User: How does this nanobody sit on its target, a DUF1871 domain-containing protein from Bacillaceae?

Target: MNPIAKTNLQLADILMGWDPFRIGAGQYDTEMADIIQAVHETDNLETLVRKIRAIFELSFEELLPREEIEPIASALLAVKENSSCDLPFQR

Starting nanobody: EVQLVESGGGLVQAGGSLRLSCAASGSIDKILSQRWYRQAPGKQRELVASITSGGTTNYVDSVKGRFTISRDNAENTLYLQMNSLKPEDTAVYYCWDFIVGERVGPYWGQGTQVTVSS

Backbone model:
Amino acid sequence: MNPIAKTNLQLADILMGWDPFRIGAGQYDTEMADIIQAVHETDNLETLVRKIRAIFELSFEELLPREEIEPIASALLAVKENSSCDLPFQR
Amino acid sequence: EVQLVESGGGLVQAGGSLRLSCAASGSIDKILSQRWYRQAPGKQRELVASITSGGTTNYVDSVKGRFTISRDNAENTLYLQMNSLKPEDTAVYYCWDFIVGERVGPYWGQGTQVTVSS
């Protein structure tokens, strides 16, 4: 399996379990794509939080509280950090 | 690379039925949500039916009760069963798959023409 694909599957698994507006898991595929792209664009937690907030504001015209975003953003960056440690050896 | 290919379109009399298929091929890691769109001449592309990653289906009002979206995960194939077709259903129909792999996001098929004559 491609290391980037493995990382993206792990990111998607985390995001599939996240339903901040209680509209049903799996209702955020467009936002998921944008969030996963944002995870690859930065290692900075504050930057990722801002990007995620903007993505949801664009889609839903509402602001998510920072407190709801920080835990998921931190988990996503942790997945990326662990995957970069594996890249030179894996396939 | 991922390719989506629609089939099953054609010319049909009003009141008839067609079954559209969308086969996904290539390096498919995981297909999540899937949709059918259509575009009539001179109009913008519109959503017809969707199935979420959790299996929930939705339909535009004009096709409810007539169209059924379904999928076969073993064959990576999406279906649209279209019954009681009307001339207003005439359009190019496109499949849309959200796929997670090295690239994350949607893929579009090339489209299949559906023409319903009165």
């Amino acid at each position: 399996m491609n290391p980037i694909a493995k990382t993206n599957l792990q990111l998607a698994d985390i995001l599939m379990g996240w339903d901040p507006f209680r509209i049903g898991a799996g209702q955020y595929d467009t936002e998921m794509a944008d969030i996963i792209q944002a995870v690859h664009e930065t290692d900075n937690l504050e930057t990722l939080v801002r990007k995620i907030r903007a993505i949801f504001e664009l889609s839903f015209e509402e602001l998510l509280p920072r407190e709801e975003i920080e835990p998921i953003a931190s988990a996503l960056l942790a997945v990326k950090e662990n995957s970069s440690c594996d890249l030179p050896f894996q396939r | 690379e991922v390719q989506l290919v629609e089939s099953g379109g054609g010319l049909v009399q009003a009141g008839g039925s067609l079954r559209l298929s969308c086969a996904a091929s290539g390096s498919i890691d995981k297909i999540l949500s899937q949709r059918w769109y259509r575009q009539a001449p001179g109009k913008q592309r519109e959503l017809v039916a969707s199935i979420t990653s959790g299996g929930t289906t939705n339909y535009v009002d004009s096709v409810k009760g007539r169209f059924t979206i379904s999928r076969d995960n073993a064959e990576n194939t999406l279906y649209l069963q279209m019954n009681s077709l009307k001339p207003e259903d005439t359009a190019v129909y496109y499949c849309w798959d959200f796929i997670v792999g090295e690239r994350v996001g949607p893929y579009w098929g090339q489209g299949t023409q559906v023409t319903v004559s009165s």

Reply: All structures and outcomes here are computed predictions, untested by experiment. Numbering is sequential along each chain, not by an antibody scheme.

The binder covers a largely helical surface. In CDR3, Phe98, Val100 and Val104 pack against a patch including the target's Leu9, Ala12, Ala33 and Ile36, while Gly101 and Glu102 hydrogen-bond near the target's N-terminus. In CDR1, Lys30 rests on target Leu9, Leu32 meets Met16 and Met32, and Ser33 hydrogen-bonds to Asp29.

User: What does Leu32Ala+Ser33Asn+Val104Thr do?

Reply: It scores far below the parent, with no reliable placement. Alanine shortens the side chain facing the target's methionines, asparagine alters the partner of target Asp29, and threonine brings a hydroxyl toward Ile36. Any could contribute.

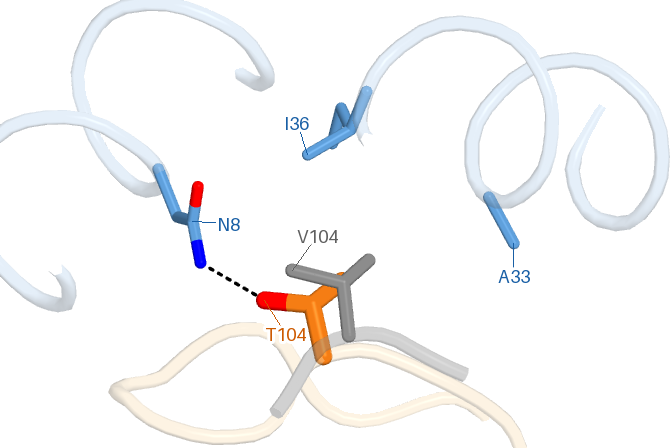
Val104Thr beside target Asn8, Ala33 and Ile36, with the old side chain gray, the new orange and target residues blue. Throughout, dashed lines are the polar contacts of just the one model drawn; the discussion ignores those that don't recur across predictions.

User: And Leu32Ser+Glu102Tyr+Val104Gln?

Reply: This mutant also lands far below, its pose uncertain. Two greasy side chains turn polar, and a ring replaces the glutamate that hydrogen-bonds to target Asn2. Their effects cannot be separated.

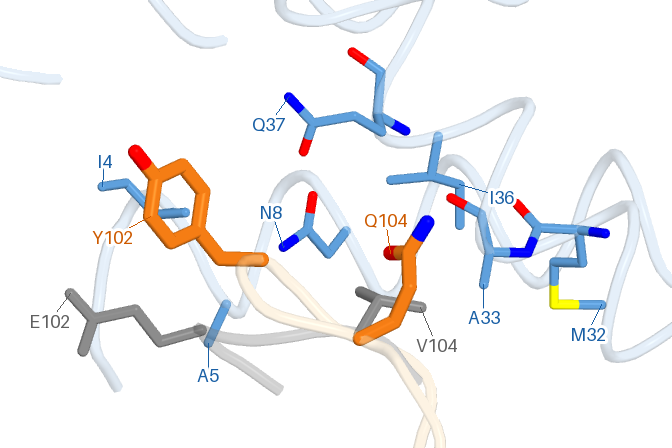
Glu102Tyr and Val104Gln laid onto the parent's pose, near target Ile4, Asn8 and Ile36.

User: What about Leu32Phe+Phe98Leu+Gly105Glu?

Reply: Far below the parent, without a dependable pose. The binder loses the ring lying on target Asp29 and Ala33, while adding bulk by Met16 and charge near Ala33. A poorer fit is plausible.

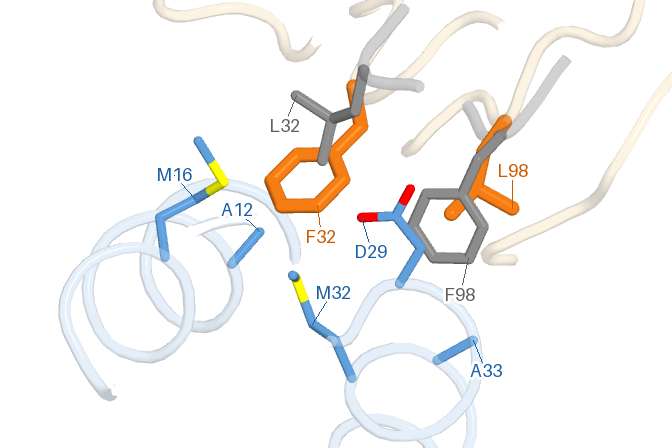
Leu32Phe and Phe98Leu near target Met16, Asp29, Met32 and Ala33.

User: How does Gly101Ser+Glu102Asp+Val104Leu fare?

Reply: It scores far below, and the complex is poorly defined. Aspartate may be too short to reach target Asn2, or leucine too large for valine's place between Asn8, Ala33 and Ile36.

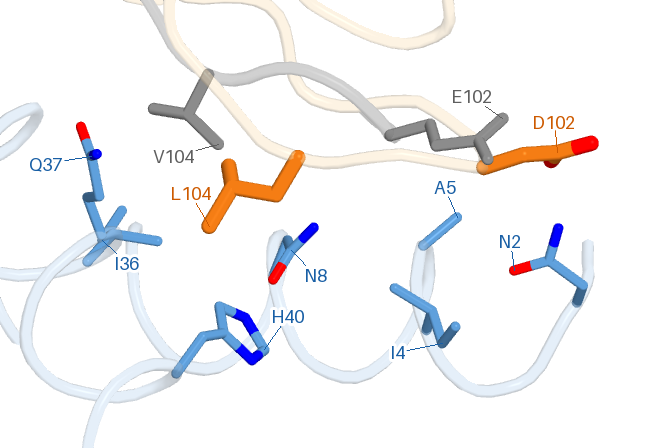
Glu102Asp and Val104Leu near target Asn2, Asn8 and Ile36.

User: What happens with Ser53Lys?

Reply: The mutant scores below the parent. This CDR2 serine grazes target Gly26 and Asp29, whereas lysine only brushes Met16. The long, charged side chain apparently finds no useful partner.

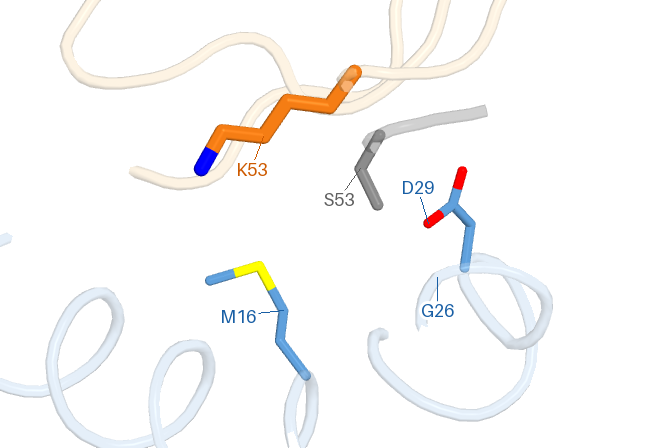
Ser53Lys near target Met16, Gly26 and Asp29.

User: And Asp29Arg+Phe98Trp+Val100Ile?

Reply: That falls far below, with no trustworthy pose. The binder's Asp29 only skims target Ala5 and Leu9, but the other substitutions enlarge central packing residues, so I suspect crowding.

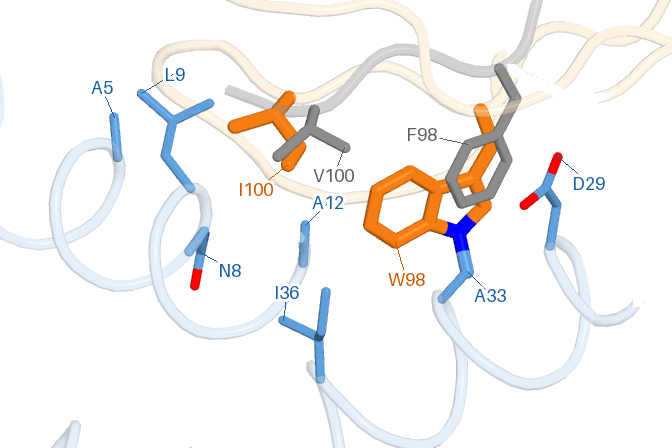
Val100Ile and Phe98Trp near target Leu9, Ala12, Asp29 and Ala33.

User: What does Phe98Leu+Gly105Ala give?

Reply: A score below the parent's and an uncertain placement. Leucine may cover target Asp29 and Ala33 less well than a flat ring, though replacing glycine could also strain the loop.

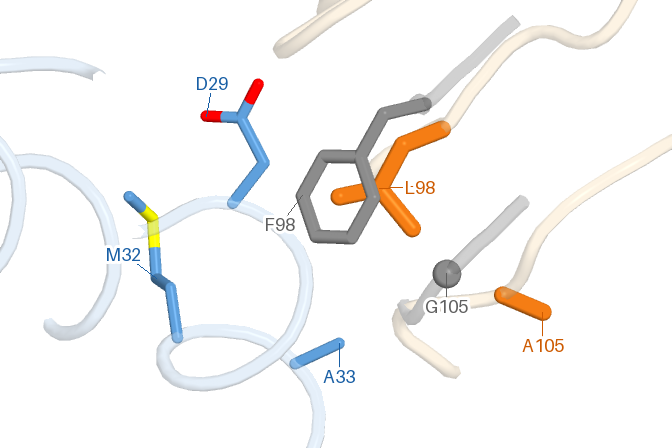
Phe98Leu and Gly105Ala near target Asp29, Met32 and Ala33.

User: How about Asp29Phe+Ser53His?

Reply: It scores above the parent and takes its place. Histidine packs against target Met16, Ala25 and Gly26 and hydrogen-bonds to the Gly26 backbone, where serine hardly makes contact. Phe29 only grazes target Leu9. Nearby, binder Ile28 settles onto Ala5 and Leu9 as Lys30 leaves Leu9. The compact, polar ring may suit this target loop, but either substitution could supply the gain.

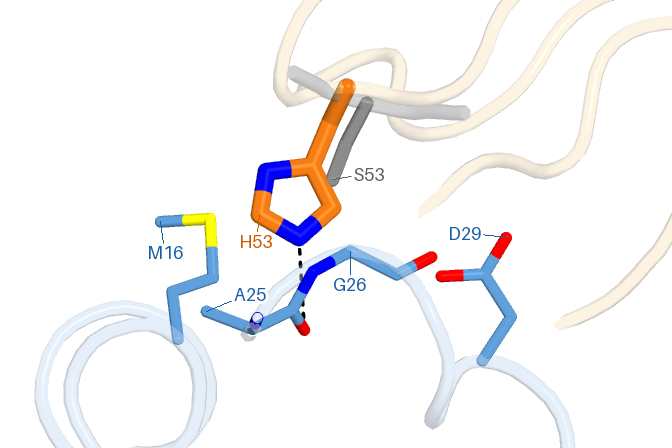
Ser53His near target Met16, Ala25 and Gly26.

User: And Gly105Gln?

Reply: This scores above its parent and is carried forward. Neither residue touches the target consistently, so the contacts leave the gain unexplained.

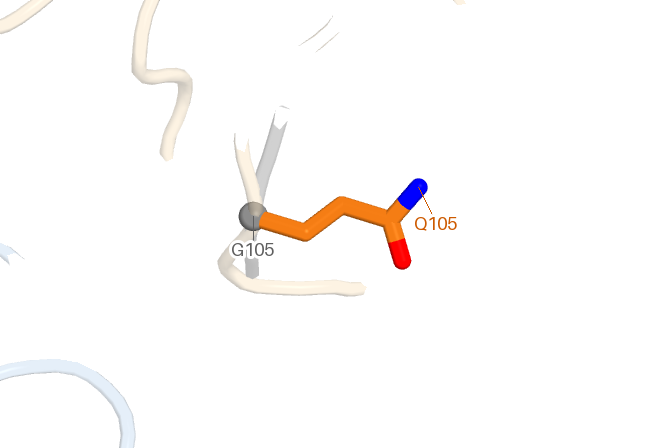
Gly105Gln, with no target residue close enough to draw.

User: What comes of Glu102Pro+Val104Arg?

Reply: It scores far below, in a different pose. Proline loses glutamate's contacts with target Asn2, Ile4 and Asn8. Arginine leaves valine's patch, forming a salt bridge with target Glu31, hydrogen-bonding to the Gln27 backbone and packing on Phe60. These new contacts apparently cannot replace the original arrangement.

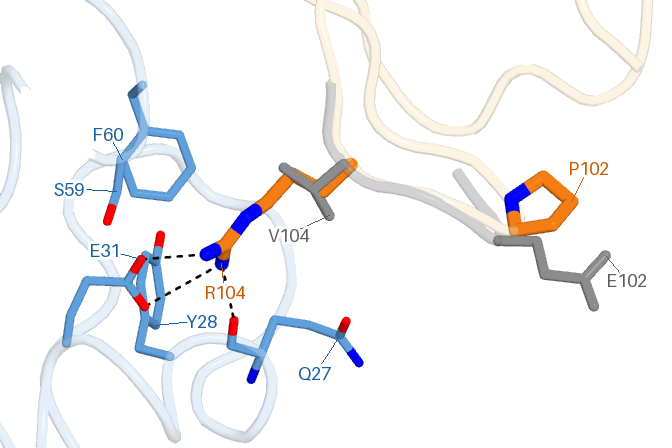
Val104Arg and Glu102Pro, with the parent laid onto the new pose, near target Gln27, Glu31 and Phe60.

User: What about Leu32Trp+His53Asp+Val100Ala?

Reply: Far below the parent, with no settled pose. Tryptophan may crowd the target's methionines, aspartate removes the ring against Gly26, and alanine probably leaves a gap over Leu9 and Ala12.

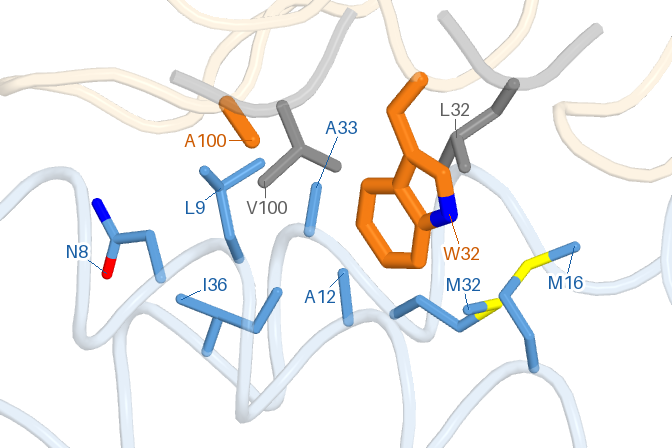
Leu32Trp and Val100Ala near target Leu9, Ala12, Met16 and Met32.

User: And Phe29Tyr+Val104Met?

Reply: The pair scores far below and cannot be placed reliably. Tyrosine adds only a hydroxyl at the interface's edge, so the likelier cause is long, flexible methionine replacing compact valine against target Ala33 and Ile36.

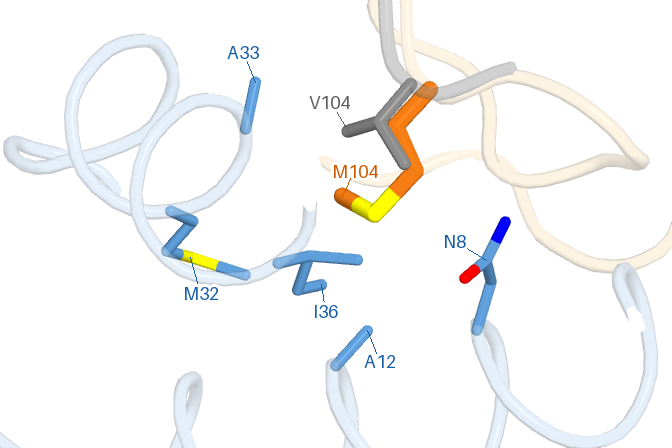
Val104Met near target Asn8, Ala33 and Ile36.

User: How does Leu32Ile+Val104Ser do?

Reply: It comes in far below. Isoleucine keeps target Met16 and Met32 but loses Asp29. Serine keeps Ala33 but loses Asn8 and Ile36, which suggests it is too small and polar here, even though binder Val100 now reaches Ile36.

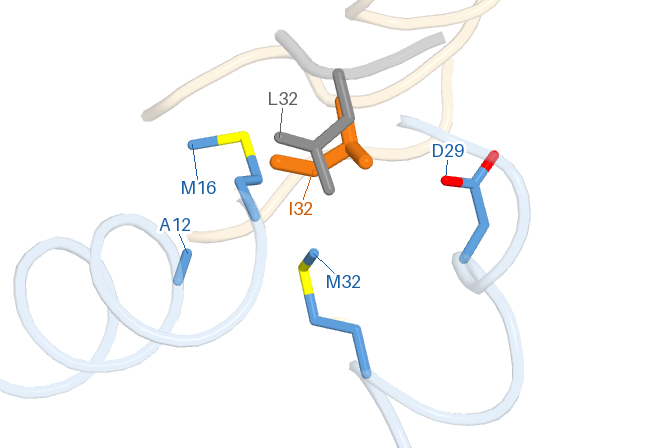
Leu32Ile near target Met16, Asp29 and Met32.

User: What does Leu32Ser+Gln34Arg+Gly101Ser do?

Reply: This mutant scores above the parent and succeeds it. Ser32 trades leucine's packing for a hydrogen bond to target Asp29, whose carboxylate suits a hydroxyl. Ser101 preserves the backbone hydrogen bond to target Asn8, and position 34 has no lasting target contact before or after. None can be credited alone. Both serines also appear in earlier mutants that score far below, so accompanying substitutions seem to matter.

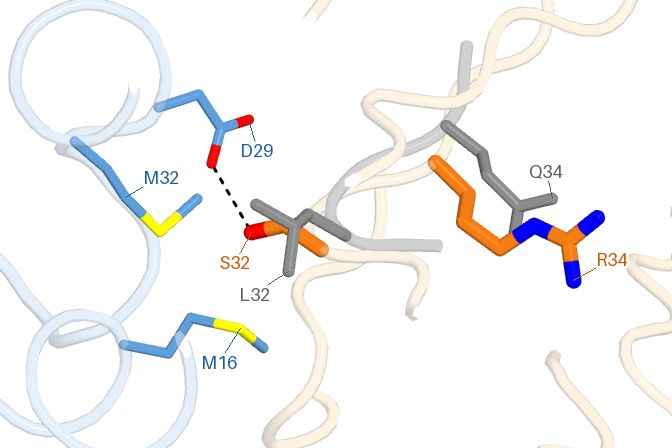
Leu32Ser and Gln34Arg, with target Met16, Asp29 and Met32.

User: And Val100Ala+Ser101Gly?

Reply: Its score drops far below the parent's, and the pose becomes unreliable. Earlier parents tolerate Gly101, so suspicion falls on alanine, which offers less surface to target Asn8, Leu9, Ala12 and Met32.

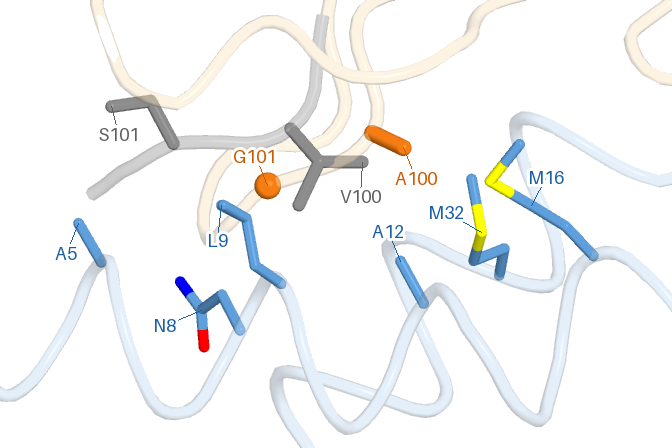
Val100Ala and Ser101Gly laid onto the parent's pose, near target Asn8, Leu9, Ala12 and Met32.

User: What about Val100Phe?

Reply: Alone, it scores far below, with no convincing pose. The ring is probably too large for valine's hollow by target Leu9 and Ala12. Since mutants carrying alanine or isoleucine here also score far below, the fit looks narrow.

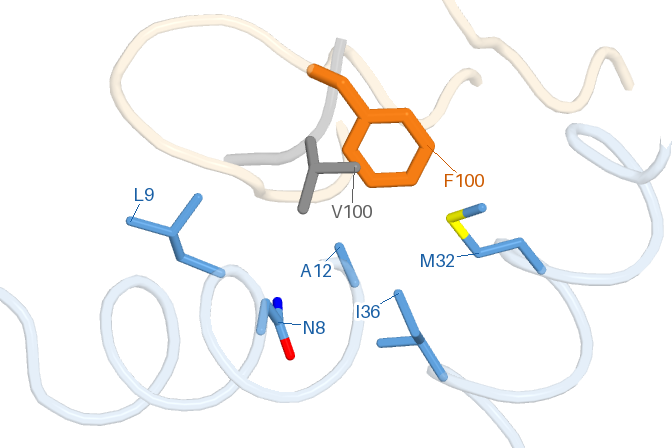
Val100Phe near target Asn8, Leu9, Ala12 and Met32.

User: And Phe98Pro?

Reply: It scores far below, leaving the placement uncertain. Proline removes the aromatic face covering target Asp29, Met32 and Ala33, and may also distort the CDR3 backbone.

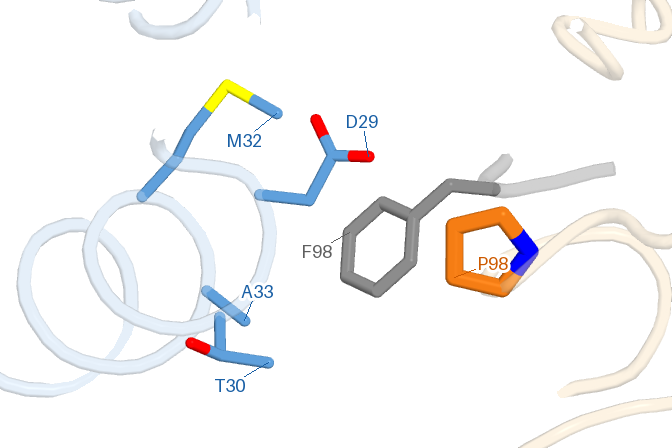
Phe98Pro laid onto the parent's pose, near target Asp29, Met32 and Ala33.

User: Which design comes out best?

Reply: The one carrying Asp29Phe+Leu32Ser+Gln34Arg+Ser53His+Gly101Ser+Gly105Gln. It scores far above the start, with a confidently predicted interface.

Final nanobody: EVQLVESGGGLVQAGGSLRLSCAASGSIFKISSRRWYRQAPGKQRELVASITHGGTTNYVDSVKGRFTISRDNAENTLYLQMNSLKPEDTAVYYCWDFIVSERVQPYWGQGTQVTVSS

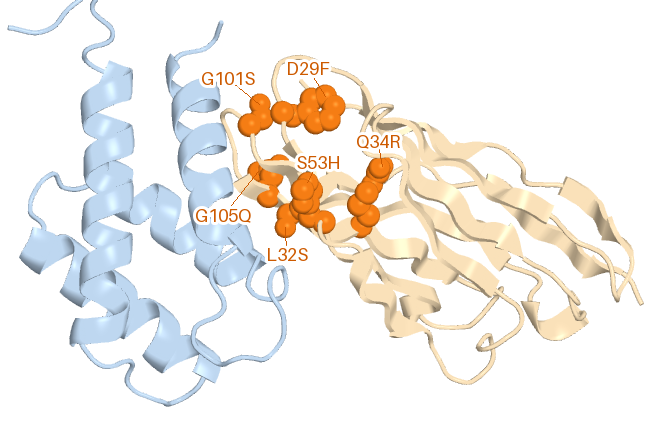
The final complex, with the target pale blue, the binder pale orange and substituted side chains as orange spheres.

User: What does this target want from a binder?

Reply: The predictions favor a closely fitted CDR3: Phe98 over target Asp29, Met32 and Ala33, compact Val100 against Asn8, Leu9, Ala12 and Met32, and Val104 against Ala33 and Ile36. Glu102 supplies a hydrogen bond to target Asn2, and the backbones of 101 and 102 bond to Asn8.

Around that core, they favor small hydroxyl side chains at binder positions 32 and 33 for target Asp29. In the final model, binder Lys30 forms a salt bridge with Asp13, Ile28 packs on Met1 and Leu9, Thr52 on Gly26, and His53 on Met16. Glutamine at 105 is favored without an evident contact.

They argue against lysine at 53, and against resizing 98, 100 or 104, making 104 polar, or replacing Glu102. Every mutant altering those CDR3 residues scores below its parent, though only Val100Phe and Phe98Pro isolate the effect.